User: A lone tryptophan sits among the strands at this site on the BON domain-containing protein from Salinibacterium hongtaonis.

The target is: MIDRGVERDSIVTSPLFEIVIKGTLSDPVAALLEGFRVTEVASGWTHLVGPIPDQARLQGILSVFSYLNIELVSVNPVTHP

The starting antibody Fv is: VH: EVQLQQSGAELVKPGASVKLSCTASGFTNIFYFMHWVKQRPEQGLEWIGRIFLPDGDTKYDPKFQGKATITADTSSNTAYLQLSSLTSEDTAVYYCARSPLMAYWGQGTTLTVSS VL: DIVLTQSQKFMSTSVGDRVSVTCKASQNIGDKLAWYQQKPGQSPKALIYSADWRISGVPDRFTGSGSGTDFTLTISNVQSEDLAEYFCQQNYSTPWTFGGGTKLEIK

Model: All structures and outcomes here are computed, not measured. H: and L: mark the binder's heavy and light chains, each numbered sequentially; target residues have no prefix. Each trial alters the template, the best design so far.

User: The first trial makes F to Y at H:33, which rests against E40, A42 and H47, and D to N at H:55, which hydrogen-bonds to S43. Does association weaken or strengthen?

Model: It weakens in the prediction. No reliable pose emerges to explain why.

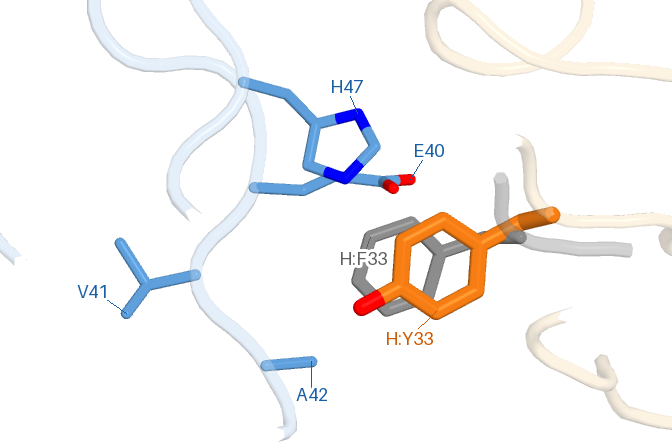
F to Y at H:33 near E40, A42 and H47, with the old side chain gray, the new orange and target residues blue. Here and below, any dashes link polar atoms that lie close in one sampled model; the text goes by what most predictions agree on, which may be fewer bonds.

User: Take F to L at H:33 instead, with A to L at H:103, which grazes V78. Enhancing, neutral or detrimental?

Model: Strongly enhancing, as modelled; this becomes the template. H:L33 keeps E40 and H47, H:L103 and L:Y49 settle against V78, and light-chain backbone hydrogen bonds reach T79 and H80. Better coverage of this loop may explain the gain, though neither replacement is isolated.

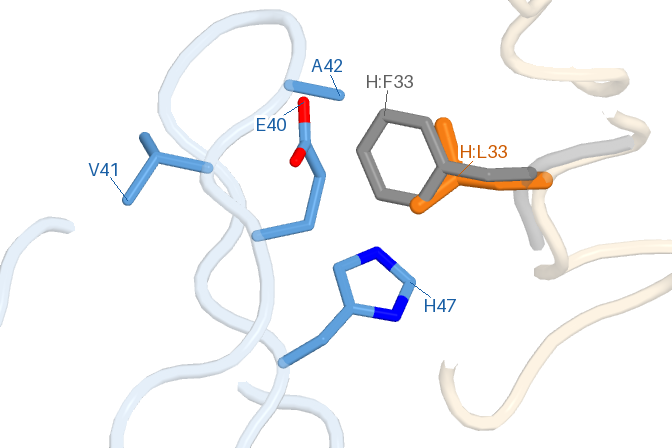
F to L at H:33, beside E40, A42 and H47.

User: How does engagement change with F to N at H:31, which contacts W45 and V73, and L to F at H:33, which contacts E40 and H47?

Model: Predicted engagement is about unchanged, so the template stays. H:N31 keeps only W45, H:F33 regains A42, and H:H35 hydrogen-bonds to E40. Gains and losses may cancel.

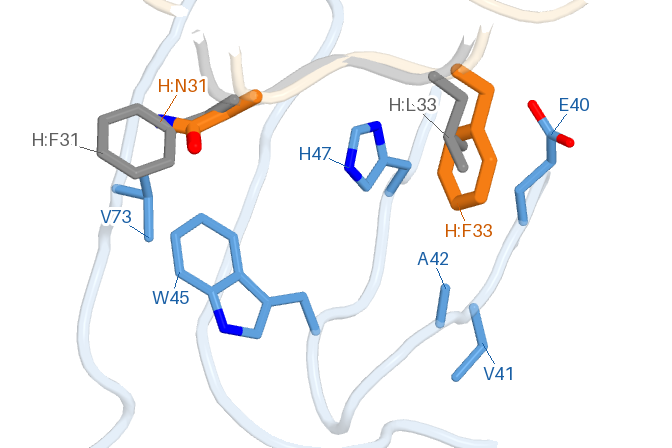
L to F at H:33 and F to N at H:31, with E40, W45 and V73.

User: Pair that same L to F at H:33 with M to L at H:102, which lacks steady target contact. A stronger or weaker candidate?

Model: Stronger, by prediction, and both replacements carry forward. H:F33 reaches A42 and H:H35 bonds to E40, while H:L102 still makes no lasting contact. The ring may cover these strands better, though H:102 could contribute indirectly.

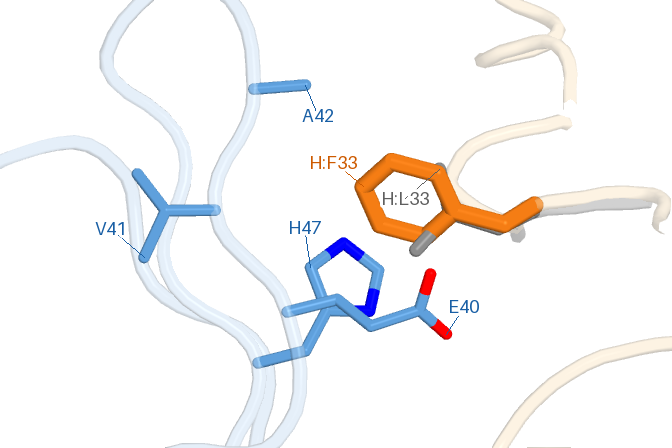
L to F at H:33, beside E40, A42 and H47.

User: H:F52 lies against A42, S43 and W45, and H:D55 bonds to S43. Is F to L at H:52 with D to N at H:55 preferred?

Model: No, the template is predicted to bind far better. Both new residues merely brush the target, and contacts with V78 and H80 disappear. Losing both ring and hydrogen bond probably loosens the hold around S43.

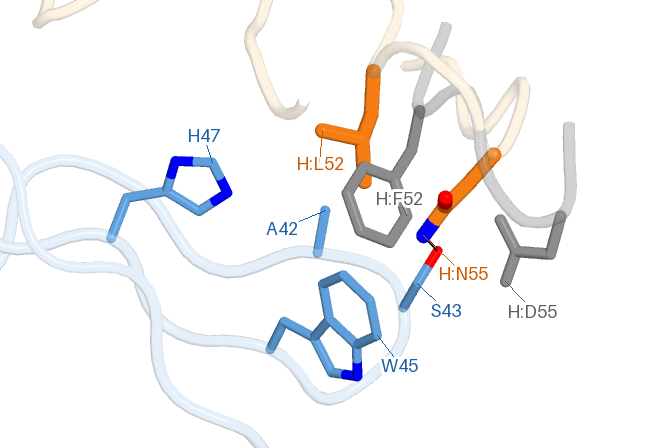
F to L at H:52 and D to N at H:55, with A42, S43 and W45.

User: Next come D to E at H:57, which skims A42 and S43, and W to Y at L:96, which leans on E40. Does association weaken or strengthen?

Model: Modelled association weakens greatly. Yet H:E57 hydrogen-bonds to S43, L:Y96 bonds to E40, and H:R50 gains a salt bridge to E40. H:H35 loses its E40 bond, but the contacts don't readily explain the drop.

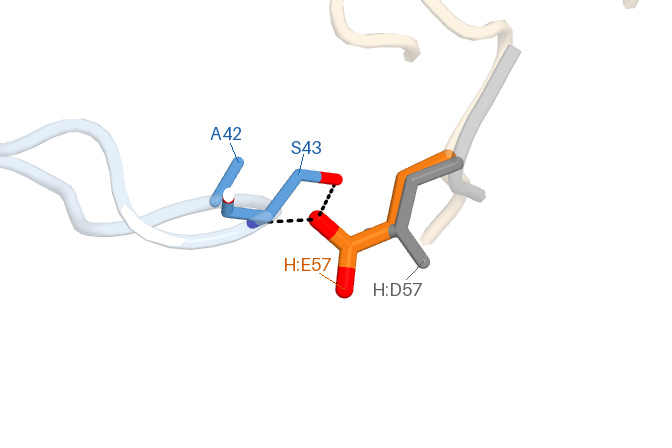
D to E at H:57, beside A42 and S43.

User: H:S99 grazes E18 and E40, H:L101 meets T39, and L:W53 spans L16, G35 to R37 and V49 to P51. How would you classify S to N at H:99, L to G at H:101 and W to Y at L:53?

Model: Strongly detrimental to predicted affinity, with no dependable pose. Glycine may sacrifice packing and loosen the loop, but the causes are inseparable.

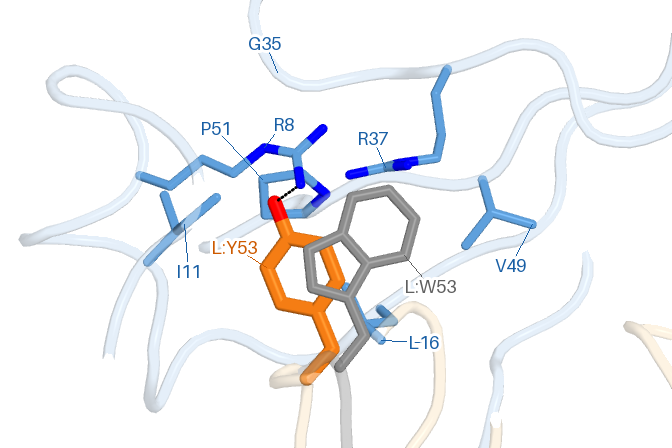
W to Y at L:53, near L16, R37 and V49.

User: L:K32 bonds to V38's backbone, and L:I55 lies along V78, T79 and H80. How do K to V at L:32, I to N at L:55 and S to R at H:99 change engagement?

Model: Computed engagement weakens sharply, leaving the pose uncertain. Valine cannot supply lysine's hydrogen bond, asparagine is less hydrophobic, and arginine is bulky; any could matter.

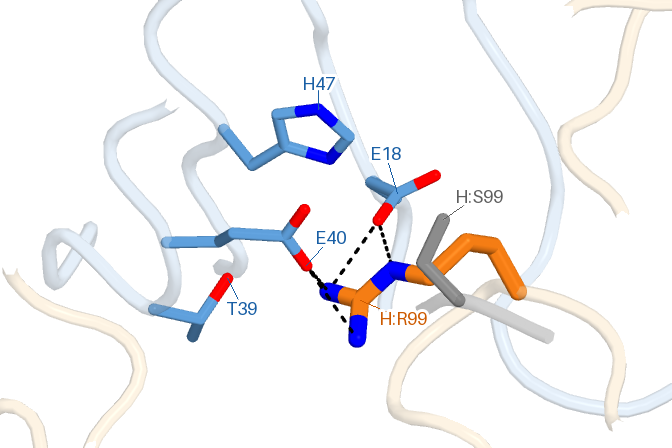
S to R at H:99, near E18, T39 and E40.

User: Does L to P at H:101, against T39, with I to V at L:55, along V78 to H80, make a stronger or weaker candidate?

Model: Much weaker, the prediction suggests, without a trustworthy pose. Proline may distort the binder's loop, while valine shortens a packing side chain.

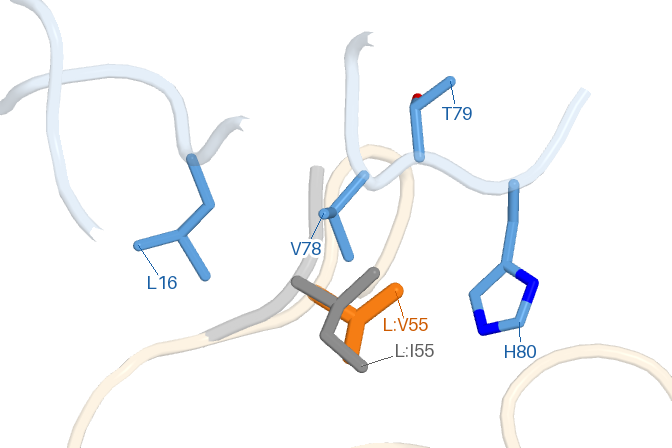
I to V at L:55, overlaid on the template's pose near V78, T79 and H80.

User: Consider P to Y at H:100, which contacts E18 and V78, with W to L at L:53, on the L16 patch. Is that preferred?

Model: No, expected binding is far better for the template. The pose is unresolved; crowding at H:100 or lost aromatic surface at L:53 might contribute.

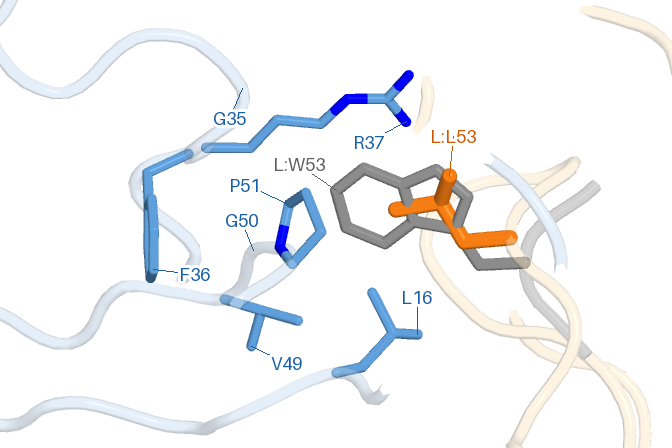
W to L at L:53, near L16, R37 and P51.

User: H:Y32 brushes H47, H:P100 meets E18 and V78, and L:N91 skims T39. Do Y to R at H:32, P to A at H:100 and N to Y at L:91 weaken or strengthen association?

Model: They weaken predicted association greatly, and no pose is convincing. Losing proline's rigidity is one possible cause.

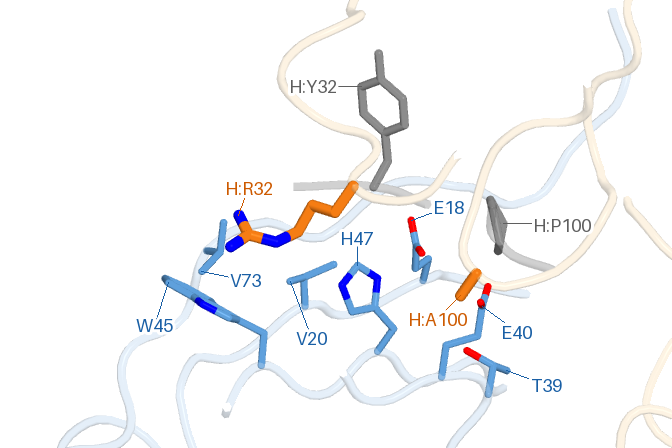
P to A at H:100 and Y to R at H:32, overlaid on the template's pose near E18 and H47.

User: Classify F to Y at H:31, against W45 and V73, with W to V at L:53, on the L16 patch.

Model: Strongly detrimental, as computed. H:Y31 keeps both partners, but L:V53 only grazes R37. Valine seems too small for this largely nonpolar patch, although its effect isn't isolated.

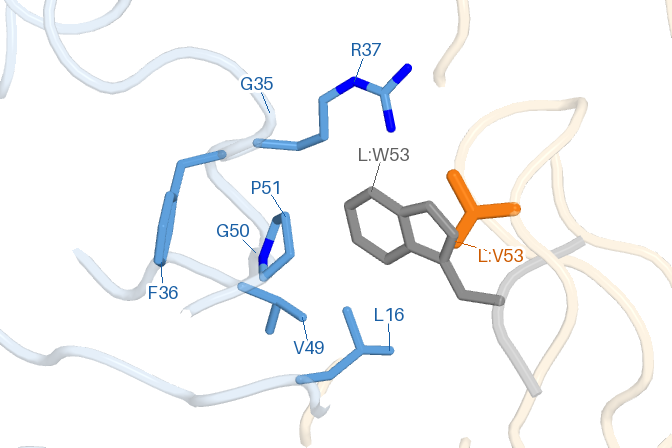
W to V at L:53, near L16, R37 and V49.

User: How does engagement change with F to W at H:52, against A42, S43 and W45, plus I to V at L:55, along V78 to H80?

Model: Predicted engagement falls steeply, with no settled pose. Tryptophan may be too large here, but the valine also appeared in an earlier unfavorable pair.

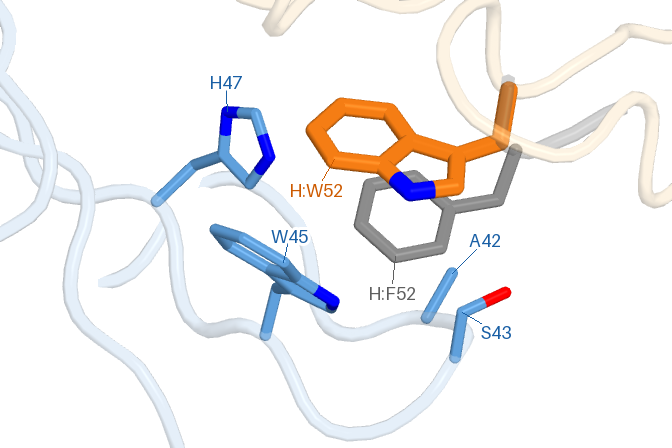
F to W at H:52, beside A42, S43 and W45.

User: And F to V at H:52, with H to N at H:35, which bonds to E40? Stronger or weaker?

Model: Far weaker, as modelled. Contacts cannot be assigned reliably, but both shorter side chains may fail to reach their partners.

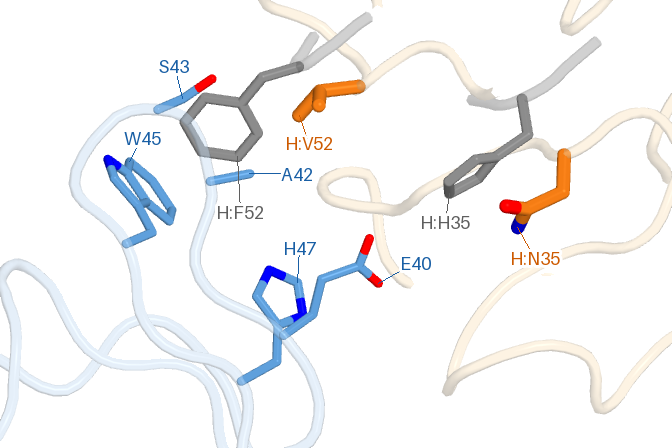
F to V at H:52 and H to N at H:35, with E40, A42 and W45.

User: Is N to R at H:29, which brushes S74, with L to Q at H:101, against T39, preferred?

Model: No, predicted binding strongly favors the template. H:R29 skims V73 and S74, and H:Q101 still meets T39, so the contacts leave this unexplained.

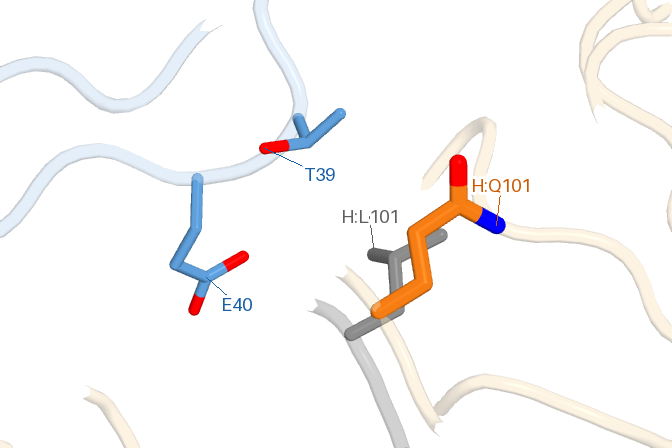
L to Q at H:101, beside T39 and E40.

User: Take F to N at H:31, against W45 and V73; F to Y at H:52, against A42, S43 and W45; and W to F at L:53, across the L16 patch. Does association weaken or strengthen?

Model: It strengthens in the prediction, making this the template. The pose shifts: H:N31 hydrogen-bonds to S74, H:Y52 keeps its packing and bonds to H47, and H:P54 meets W45. L:F53 retains only L16. The new hydrogen bonds may outweigh the lost packing, though no single replacement can be credited.

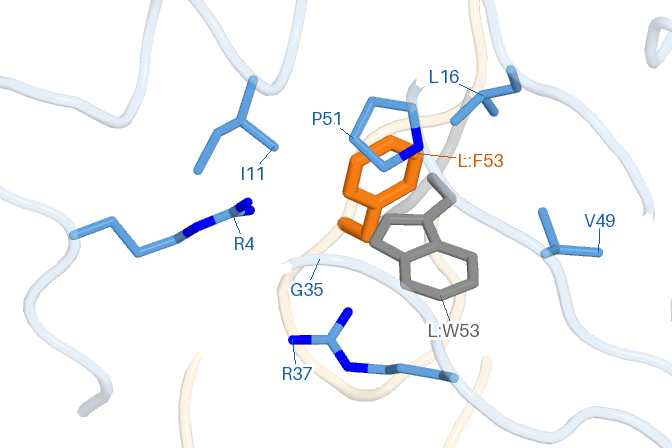
W to F at L:53, near L16, R37 and V49.

User: Which design is best overall?

Model: That one, predicted to bind far better than the start. It carries F to N at H:31, F to Y at H:52, M to L at H:102, A to L at H:103 and W to F at L:53.

Its sequence is: VH: EVQLQQSGAELVKPGASVKLSCTASGFTNINYFMHWVKQRPEQGLEWIGRIYLPDGDTKYDPKFQGKATITADTSSNTAYLQLSSLTSEDTAVYYCARSPLLLYWGQGTTLTVSS VL: DIVLTQSQKFMSTSVGDRVSVTCKASQNIGDKLAWYQQKPGQSPKALIYSADFRISGVPDRFTGSGSGTDFTLTISNVQSEDLAEYFCQQNYSTPWTFGGGTKLEIK

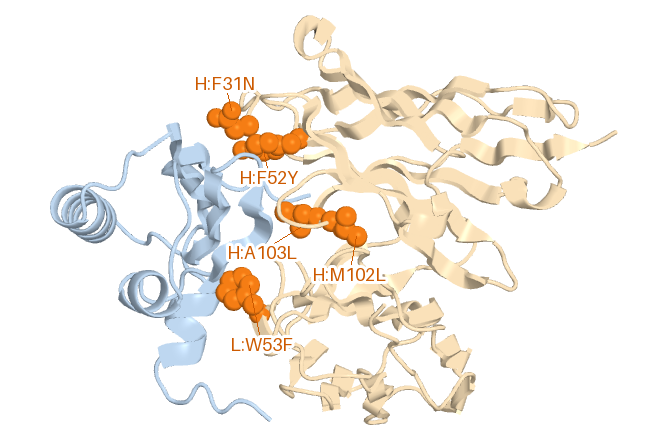
The final complex, target pale blue and binder pale orange, with side chains changed from the start as orange spheres.

User: What does this target want from a binder?

Model: The predictions favor single aromatic rings over A42 and H47: phenylalanine at H:33, where leucine also serves, and tyrosine or phenylalanine at H:52. Polar partners surround them, with H:N31 at S74, H:H35 at E40 and H:D55 at S43. Further along, L:D31 pairs with R37 and L:K32 with V38's backbone.

They also favor nonpolar H:P100, H:L103 and L:I55 against the V78 to P81 loop, leucine at H:101 on T39, tryptophan at L:96 on E40, and phenylalanine or tryptophan at L:53 on L16.

They disfavor aliphatic residues at H:52 or L:53, replacements at H:99 to H:101 or L:55, and assuming that extra hydrogen bonds always help. Because every trial combines replacements, these preferences remain inferences.